This site on a histidine phosphatase family protein from Mycobacteriales poses a mixed chemical problem. Its loops and helices set nonpolar side chains among charged groups and exposed backbone, so an antibody must cover greasy surface while satisfying the polar groups it shields from water.

Target sequence: MKLIIIRHGETEWTVHRRYTGSTDLDLTPHGRGQASALAPLIDRMLSGHSARAISSPLGRATETAALALPGWPVTVDPLVSEYDYGDYEGLTKTQIDSLAPSWDIWRDGCAHGESTEAVGKRADSFLDAQPGTGDEAVVVVTHGHFSRILAARALGLTPESGRLFASITASISVIEDYHGERCVGRWNVDAALLPR

Starting antibody Fv: VH: QVQLVQSGAEMKKPGASVKVSCKASGYTFTSYTIHWVRQAPGQGLEWMGWIYIEFNIKNYAQKFQDWVTMTRDTSINTAYMELRLRSDDTAVYYCARQDYRTLPYILPDWGQGTLVTVSS VL: DIQMTQSPSFLSASVGDRVTITCRASQGISNYLAWYQQKPGKAPKLLIYAASNLERGVPSRFGGSGSGTEFTLTISSLQPEDFATYYCQQDLYGRWTFGPGTKVEIK

Predicted structure:
């Protein structure tokens, strides 16, 4: 199964590096432009294969899906929602470090939110619900920490291995089978960096 | 048989909080989403949000996201909606069940509603 | 969010009349539309899903049609028990919006 992972476009909180979990924010005008620019890139990455689209329920993801996948039927799946940051919702890393010195989300999780292990379990539940055979691709519009953990779990790595995967807004990433192995085909592709 | 039984009517003052319960039976509670919908007297239905029970995932309508908290207790098959009340929050509050995995997204099962009256 | 409107807001009709209620979405929602009936003092009851499919147990006099931005609920021969308020609801992208309702009174 080909898995295409999209991180939603820019919001005001991504600009200011604020942890954005359950807070439902709109895309900025730039974020909407980013999302629209993904449409031809997704078409090329599919190369004529059939696909189905899944989005996080959060507005920044669904708006990205509407713009990146114009005319597609898109299902909403709560399992691909962002990491629940709990007490750290809306804070910057600097603010969190003042409250919890040496805090590391991958090791420690979020007080009154999720642990990295818990996010990994719901990533597993999502992956297990997808058909294991056929040529249909799955396009997932999701979030920064969830996309990294989803990739780690799709590759059979620990959820904490998500720390190894960088993520920018409106990026597109591909996990696919290569010579019988689940592999990263593309990671963190920015439409602005590619030729027309 | 699917049943959603809500807590009884409440009288509150502005600035107080209310916590409405919705006890589920007749199905696997953790496998479904619970929605909260309100209806002010003489007014239409207003969607407040949902909670997916198994993973405690919440999705609030933008209007309510600063005022409502949705929780659940899987040991007693009960969902909760907590709201910090303002003078215009008098309404009947409904819970409703949804299976998010199946299109179309519909609300076939509703609780009986809980009247919350806010008076100053 | 997607805004939903309904017309008329209120109507009065006789038993046996054909009644049509219209619902409009502020943007295309494909067929992700449902219709609910609510009688006084009761929770809403699902009538129609996916724009045109009758929920189990709903009388065949109810019908739904439309796609995109324009939808209708039709009651082909109004009965005394059809006195209620009718709501449309969209669920595109999992962010739910109800229409404002249409109150149907029977003379």
């Amino acid at each position: 199964m080909k898995l295409i992972i999209i991180r939603h476009g820019e919001t005001e909180w991504t600009v200011h590096r604020r942890y954005t979990g359950s807070t439902d924010l709109d895309l900025t005008p730039h974020g909407r432009g980013q999302a629209s620019a993904l449409a031809p890139l997704i078409d090329r990455m599919l190369s004529g294969h059939s696909a189905r689209a899944i989005s996080s329920p959060l507005g920044r993801a669904t708006e990205t899906a509407a713009l990146a996948l114009p005319g597609w039927p898109v299902t909403v799946d709560p399992l691909v929602s962002e990491y629940d940051y709990g007490d750290y919702e809306g804070l910057t890393k600097t603010q969190i470090d003042s409250l919890a010195p040496s805090w590391d989300i991958w090791r420690d999780g979020c007080a009154h939110g999720e642990s990295t292990e818990a996010v990994g379990k719901r990533a597993d539940s999502f992956l297990d619900a997808q058909p294991g055979t056929g040529d249909e691709a799955v396009v997932v519009v999701t979030h920064g920490h969830f996309s990294r953990i989803l990739a780690a779990r799709a590759l059979g790595l620990t959820p904490e291995s998500g720390r190894l995967f960088a993520s920018i807004t409106a990026s597109i990433s591909v996990i696919e089978d290569y010579h019988g192995e689940r592999c990263v085909g593309r990671w963190n592709v920015d439409a602005a960096l590619l030729p027309r | 048989q699917v049943q959603l039984v809500q807590s009884g009517a409440e009288m509150k003052k502005p600035g107080a909080s209310v916590k409405v319960s919705c006890k589920a039976s007749g199905y696997t509670f953790t496998s479904y989403t619970i929605h909260w919908v309100r209806q002010a007297p003489g007014q239409g239905l207003e969607w407040m949000g949902w909670i997916y029970i198994e993973f405690n995932i919440k999705n609030y309508a933008q209007k309510f996201q600063d005022w409502v908290t949705m929780t659940r207790d899987t040991s007693i098959n009960t969902a909760y909606m907590e709201l910090r009340l303002r003078s215009d929050d008098t309404a009947v509050y409904y819970c409703a069940r949804q299976d998010y995995r199946t299109l179309p997204y519909i609300l076939p099962d509703w609780g009986q509603g809980t009247l919350v009256t806010v008076s100053s | 969010d997607i805004q939903m409107t309904q017309s008329p807001s209120f109507l009065s009709a006789s038993v046996g009349d054909r009644v049509t209620i219209t619902c409009r979405a502020s943007q295309g929602i494909s067929n992700y539309l449902a219709w609910y009936q609510q009688k006084p003092g009761k929770a809403p009851k699902l009538l129609i899903y996916a724009a045109s499919n009758l929920e189990r147990g709903v009388p065949s006099r109810f019908g739904g049609s439309g796609s995109g931005t324009e939808f209708t609920l039709t009651i082909s021969s109004l009965q005394p028990e059809d006195f209620a308020t009718y709501y449309c609801q969209q669920d595109l992208y999992g962010r739910w919006t109800f229409g404002p309702g249409t109150k149907v009174e029977i003379k």

All structures and binding effects here are computed, not measured. Numbering runs sequentially along each chain. Antibody residues are marked heavy-chain or light-chain, and "the parent" is the best design so far.

## Step 1: Light-chain 32

Light-chain Tyr32, in CDR-L1, only grazes target Pro73 and Val74. Is the Tyr32→Arg variant a stronger binder?

Prediction: Yes, much stronger, and it becomes the parent. The arginine hydrogen-bonds to the backbone of target Val74, probably because its long, flexible side chain brings a donor within reach.

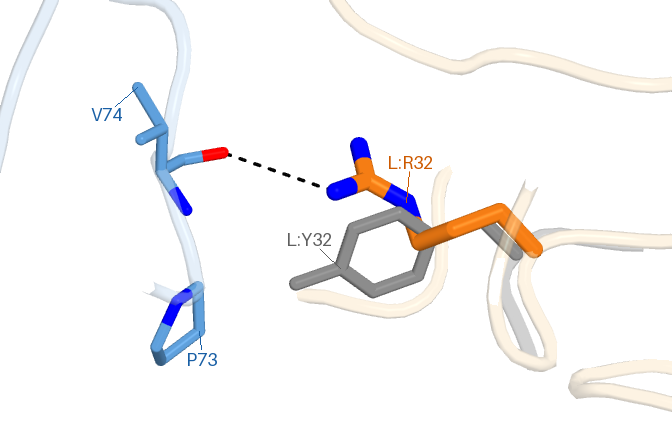
Light-chain Tyr32→Arg beside target Pro73 and Val74, with the old side chain gray, the new one orange and target residues blue. These views use one predicted model apiece and draw its polar contacts as dashes; only those that persist from model to model count as bonds in the text.

## Step 2: Three aromatic residues

Heavy-chain Trp50 rests on target Pro57 and Pro78, heavy-chain Tyr105 hydrogen-bonds to the target Val76 backbone, and light-chain Tyr93 touches target Thr62 and Ala66. Is binding lower or higher after heavy-chain Trp50→Phe and Tyr105→Gln with light-chain Tyr93→Ile?

Prediction: Higher, and all three carry forward. Phenylalanine keeps both prolines, glutamine keeps the backbone bond while lying against target Thr75 and Val76, and isoleucine touches Thr62. Smaller side chains may fit more easily, though no single replacement can take the credit.

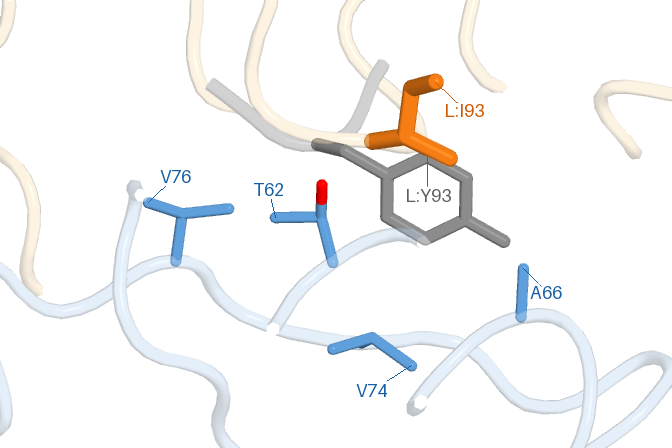
Light-chain Tyr93→Ile near target Thr62 and Ala66.

## Step 3: Heavy-chain 57, light-chain 94 and 95

Heavy-chain Ile57 contacts target Pro78 and Leu79, light-chain Gly94 brushes target Pro57 and Val76, and light-chain Arg95 forms a salt bridge with target Asp24. Does heavy-chain Ile57→Asn with light-chain Gly94→Ala and Arg95→Tyr bring a gain in affinity?

Prediction: No, affinity falls sharply, and the parent stays. The variant cannot be placed reliably on the target. Losing a charge pair and a nonpolar contact is a plausible cause.

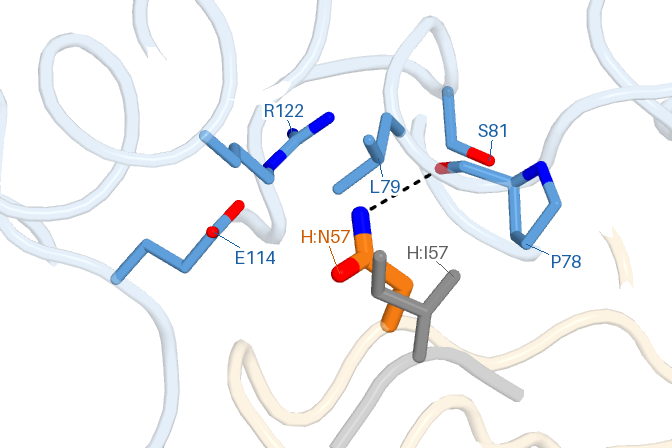
Heavy-chain Ile57→Asn near target Pro78 and Leu79.

## Step 4: Three heavy-chain rings

Heavy-chain Phe50 touches target Pro57 and Pro78; heavy-chain Phe55 meets target Leu79, Lys121, Arg122 and Ser125; heavy-chain Tyr100 covers target Asp77 through Leu79. Is there any binding benefit from Phe50→Met, Phe55→Tyr and Tyr100→Ile?

Prediction: None. The set is a serious liability and is dropped. Methionine loses target Pro78, tyrosine hydrogen-bonds to Ser125 but loses Lys121, and isoleucine touches Val76 and Pro78. The new bond apparently cannot offset the disturbed packing.

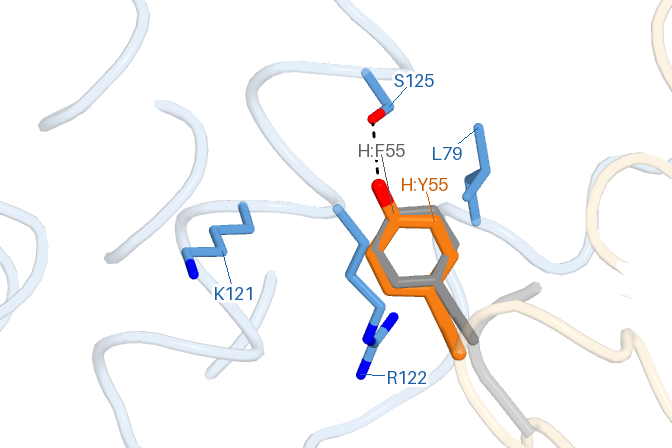
Heavy-chain Phe55→Tyr among target Leu79, Lys121, Arg122 and Ser125.

## Step 5: Heavy-chain 50, light-chain 93

Heavy-chain Phe50 spans target Pro57 and Pro78, while light-chain Ile93 touches target Thr62. Is the variant with Phe50→Pro and Ile93→His a stronger binder?

Prediction: No, it is weaker, so the parent stands. Proline makes no lasting contact, while the histidine touches target Ala66 and bonds to Thr62 through its own backbone. CDR-H3 loses contact with target Thr75 and its bond to Val76, suggesting that the disturbance spreads.

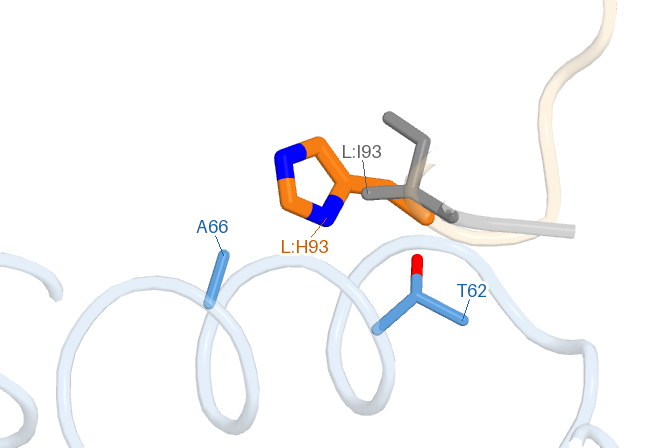
Light-chain Ile93→His beside target Thr62 and Ala66.

## Step 6: Heavy-chain 55, light-chain 95

Heavy-chain Phe55 lies against target Leu79 and the helix bearing Arg122, and light-chain Arg95 pairs with target Asp24. Is binding lower or higher after Phe55→Val and Arg95→Asn?

Prediction: Far lower, and neither is kept. No dependable bound arrangement emerges. Valine may be too short to stand in for the ring, and neutral asparagine cannot form a salt bridge.

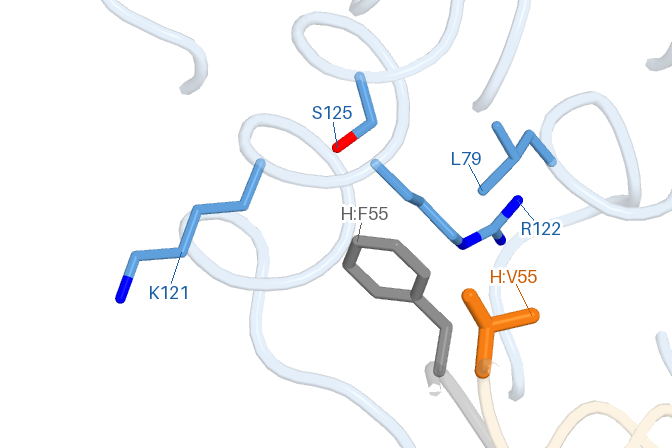
Heavy-chain Phe55→Val near target Leu79 and Arg122.

## Step 7: Heavy-chain 50, 59 and 103

Heavy-chain Phe50 covers target Pro57 and Pro78, heavy-chain Asn59 touches target Pro57 and hydrogen-bonds to its backbone, and heavy-chain Leu103 meets target Thr75. Do Phe50→Leu, Asn59→Met and Leu103→Asn together improve affinity?

Prediction: No, they greatly reduce it and are discarded. The variant's position on the target is uncertain. Removing a ring, a hydrogen-bond donor and a nonpolar contact could each contribute.

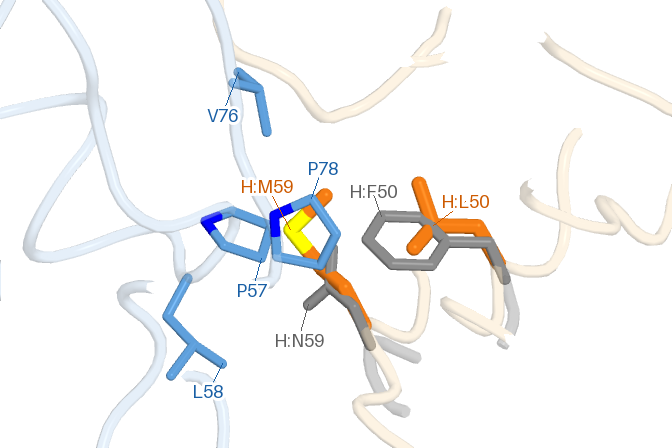
Heavy-chain Asn59→Met and Phe50→Leu, laid onto the parent's pose, near target Pro57 and Pro78.

## Step 8: Heavy-chain 55, light-chain 93 and 95

Heavy-chain Phe55 sits on target Leu79 and the Arg122 helix, light-chain Ile93 touches target Thr62, and light-chain Arg95 pairs with target Asp24. Is there any binding benefit from Phe55→Tyr, Ile93→Leu and Arg95→Gln?

Prediction: None. The cost is large, and the parent remains. Tyrosine again bonds to target Ser125 and loses Lys121, leucine shifts to Ala66 and Val74, and glutamine finds no stable partner. The missing salt bridge is a likely contributor, but is not tested alone.

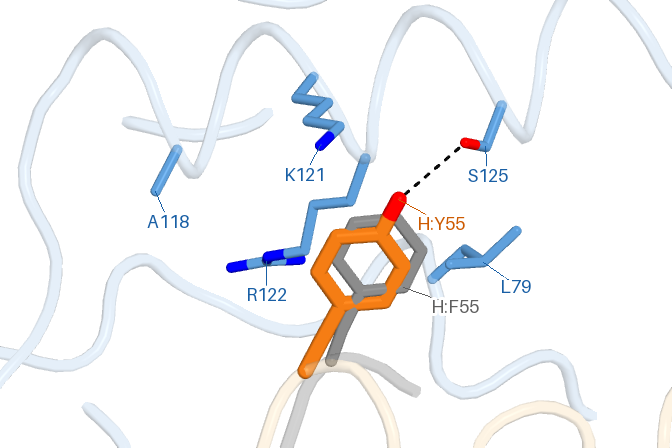
Heavy-chain Phe55→Tyr near target Leu79, Ala118 and Ser125.

## Step 9: Heavy-chain 59, light-chain 92

Heavy-chain Asn59 hydrogen-bonds to the target Pro57 backbone, while light-chain Leu92 skims target Trp72 and Val74. Is the variant with Asn59→Ser and Leu92→Tyr a stronger binder?

Prediction: Yes, far stronger, and it becomes the parent. Serine gives up the bond but still touches target Pro57, and tyrosine hydrogen-bonds to the target Gly71 backbone. Heavy-chain Gln65 also gains contact with target Asp24. Tyrosine's longer, polar reach may explain the gain, although the two replacements are not separated here.

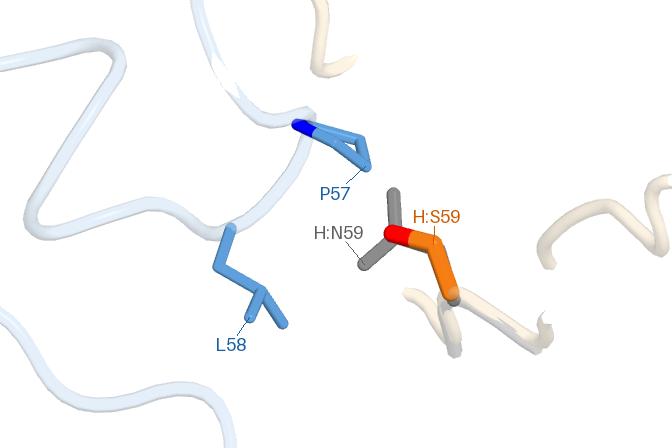
Heavy-chain Asn59→Ser beside target Pro57 and Leu58.

## Step 10: Heavy-chain 105

Heavy-chain Gln105, in CDR-H3, lies along target Thr75 and Val76 and bonds to the latter's backbone. Is binding lower or higher after Gln105→Arg?

Prediction: Much lower, so glutamine stays. Arginine touches target Val76 without the hydrogen bond. Heavy-chain Lys58 gains a salt bridge to target Asp84, but heavy-chain Ser59 and Gln62 lose target Pro57 and Asp24, respectively. The longer, charged side chain seems to shift how the antibody sits.

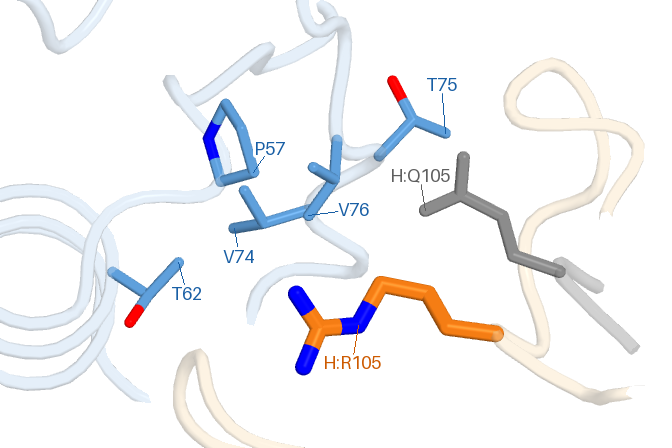
Heavy-chain Gln105→Arg near target Thr75 and Val76.

## Step 11: Heavy-chain 55, light-chain 92 and 93

Heavy-chain Phe55 meets target Leu79 and the Arg122 helix, and light-chain Tyr92 bonds to target Gly71. Light-chain Ile93 now nestles among target Thr62, Ala65, Ala66 and Val74. Do Phe55→Tyr, Tyr92→Leu and Ile93→Tyr bring a gain in affinity?

Prediction: No, they reduce it and are not kept. Heavy-chain Tyr55 bonds to target Ser125, and the light-chain Tyr93 backbone to target Thr62. The lost Gly71 bond, and lost packing on target Ala65 and Val74, may outweigh these additions.

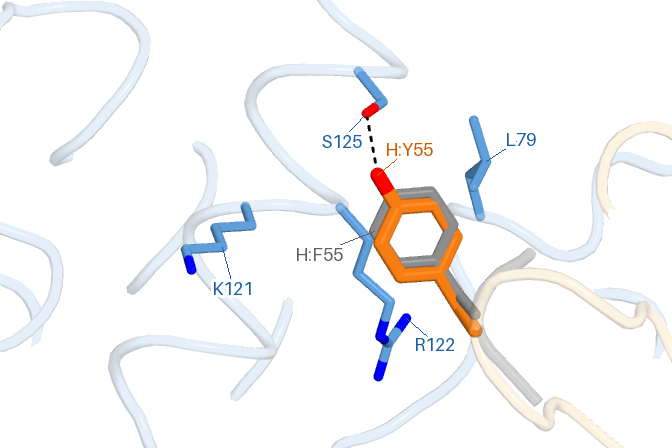
Heavy-chain Phe55→Tyr beside target Lys121, Arg122 and Ser125.

## Step 12: Light-chain 93

Light-chain Ile93, in CDR-L3, contacts target Thr62, Ala65, Ala66 and Val74. Is there any binding benefit from Ile93→Trp?

Prediction: None. It is a major liability, and isoleucine stays. Tryptophan keeps only target Ala66, while light-chain Arg95 loses a salt bridge to target Asp26 and light-chain Trp96 loses target Val76. The broad ring probably fits this patch poorly and displaces its loop.

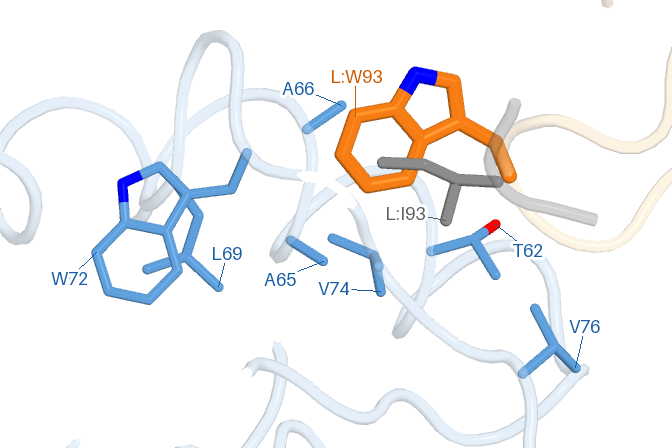
Light-chain Ile93→Trp among target Thr62, Ala65, Ala66 and Val74.

## Step 13: Heavy-chain 52, light-chain 32 and 92

Heavy-chain Tyr52 rests on target Pro78 and Leu79. Light-chain Arg32 and Tyr92 bond to the target backbone at Val74 and Gly71, respectively. Is the variant with Tyr52→Phe, Arg32→Lys and Tyr92→Thr a stronger binder?

Prediction: No, it is much weaker, and the parent holds. Phenylalanine preserves the ring's contacts, but lysine and threonine make neither backbone bond. Those losses are the likelier cause, suggesting that positive charge alone cannot replace arginine.

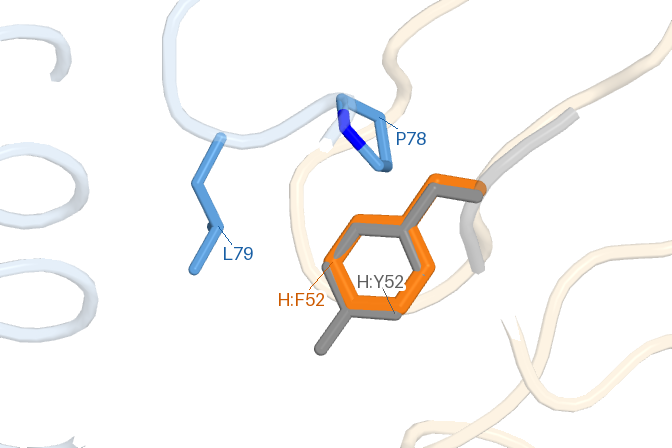
Heavy-chain Tyr52→Phe beside target Pro78 and Leu79.

## Step 14: Two light-chain arginines

Light-chain Arg32 bonds to the target Val74 backbone, and light-chain Arg95 pairs with target Asp24 and Asp26. Is binding lower or higher after Arg32→Met and Arg95→Glu?

Prediction: Far lower, so both arginines remain. Methionine touches target Pro73 but has no side-chain donor. Glutamate makes no persistent contact and is probably repelled by the aspartates.

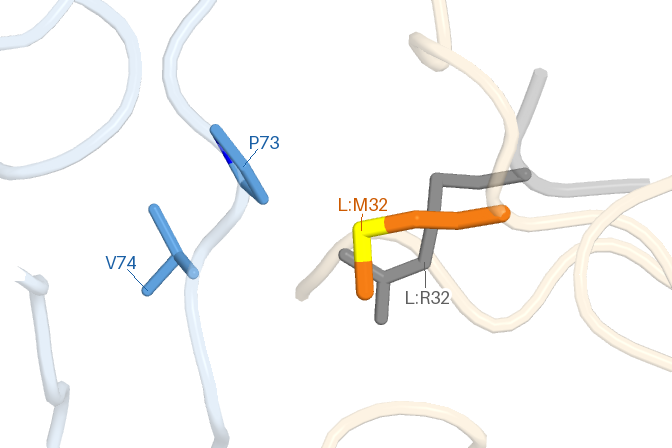
Light-chain Arg32→Met beside target Pro73 and Val74.

## Step 15: Heavy-chain 52 and 55, light-chain 93

Heavy-chain Tyr52 covers target Pro78 and Leu79, heavy-chain Phe55 meets the target's Arg122 helix, and light-chain Ile93 sits on the patch around target Ala65. Do Tyr52→Thr, Phe55→Tyr and Ile93→Trp improve affinity?

Prediction: No, it drops steeply, and the parent is retained. Threonine loses target Leu79, tyrosine bonds to Ser125 but loses Lys121, and tryptophan touches Ala66 while its backbone bonds to Thr62. Tryptophan, costly on its own in step 12, probably accounts for some of the loss.

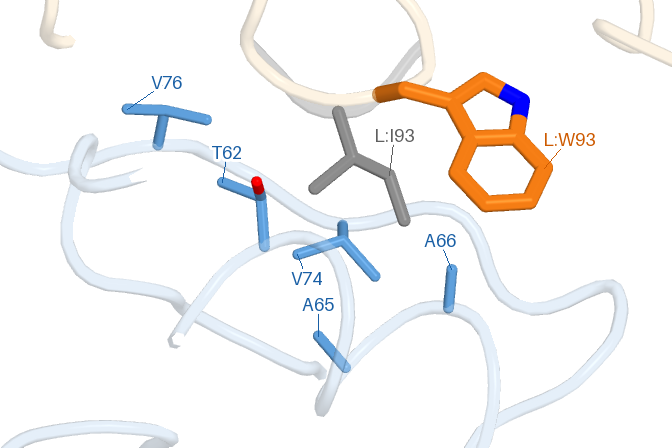
Light-chain Ile93→Trp near target Thr62, Ala66 and Val76.

## What this target wants

The best design comes from step 9 and is predicted to bind far more strongly than the start. It carries heavy-chain Trp50→Phe, Asn59→Ser and Tyr105→Gln, with light-chain Tyr32→Arg, Leu92→Tyr and Tyr93→Ile.

Final sequence: VH: QVQLVQSGAEMKKPGASVKVSCKASGYTFTSYTIHWVRQAPGQGLEWMGFIYIEFNIKSYAQKFQDWVTMTRDTSINTAYMELRLRSDDTAVYYCARQDYRTLPQILPDWGQGTLVTVSS VL: DIQMTQSPSFLSASVGDRVTITCRASQGISNRLAWYQQKPGKAPKLLIYAASNLERGVPSRFGGSGSGTEFTLTISSLQPEDFATYYCQQDYIGRWTFGPGTKVEIK

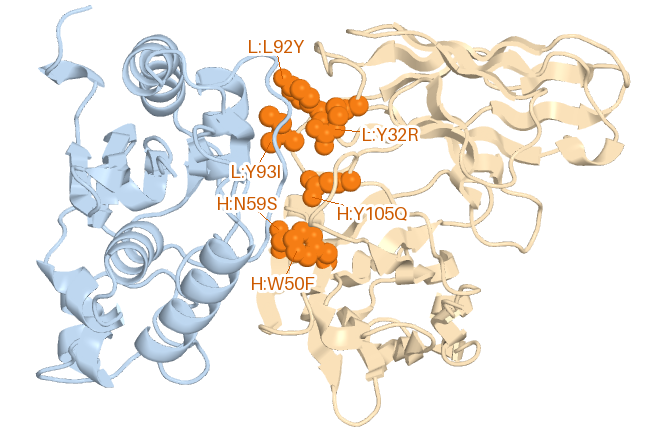
The final complex, with the target pale blue, the antibody pale orange and side chains that differ from the start as orange spheres.

The predictions favor side chains that hydrogen-bond to the target's exposed backbone: light-chain Arg32 to target Val74, light-chain Tyr92 to target Gly71, and heavy-chain Gln105 to target Val76. Only the arginine's gain is shown in isolation.

They also favor rings at heavy-chain 50, 52, 55 and 100, covering target Pro57, Pro78, Leu79 and the nearby helix. Compact, branched isoleucine suits light-chain 93, and light-chain Arg95 supplies positive charge opposite target Asp24 and Asp26. Most of these preferences are inferred from combined replacements.

The clearest things to avoid are tryptophan at light-chain 93 and arginine at heavy-chain 105. Every variant that removes light-chain Arg95 or installs heavy-chain Tyr55 is also predicted to bind more weakly, so an added hydrogen bond needs to be weighed against the contacts lost alongside it.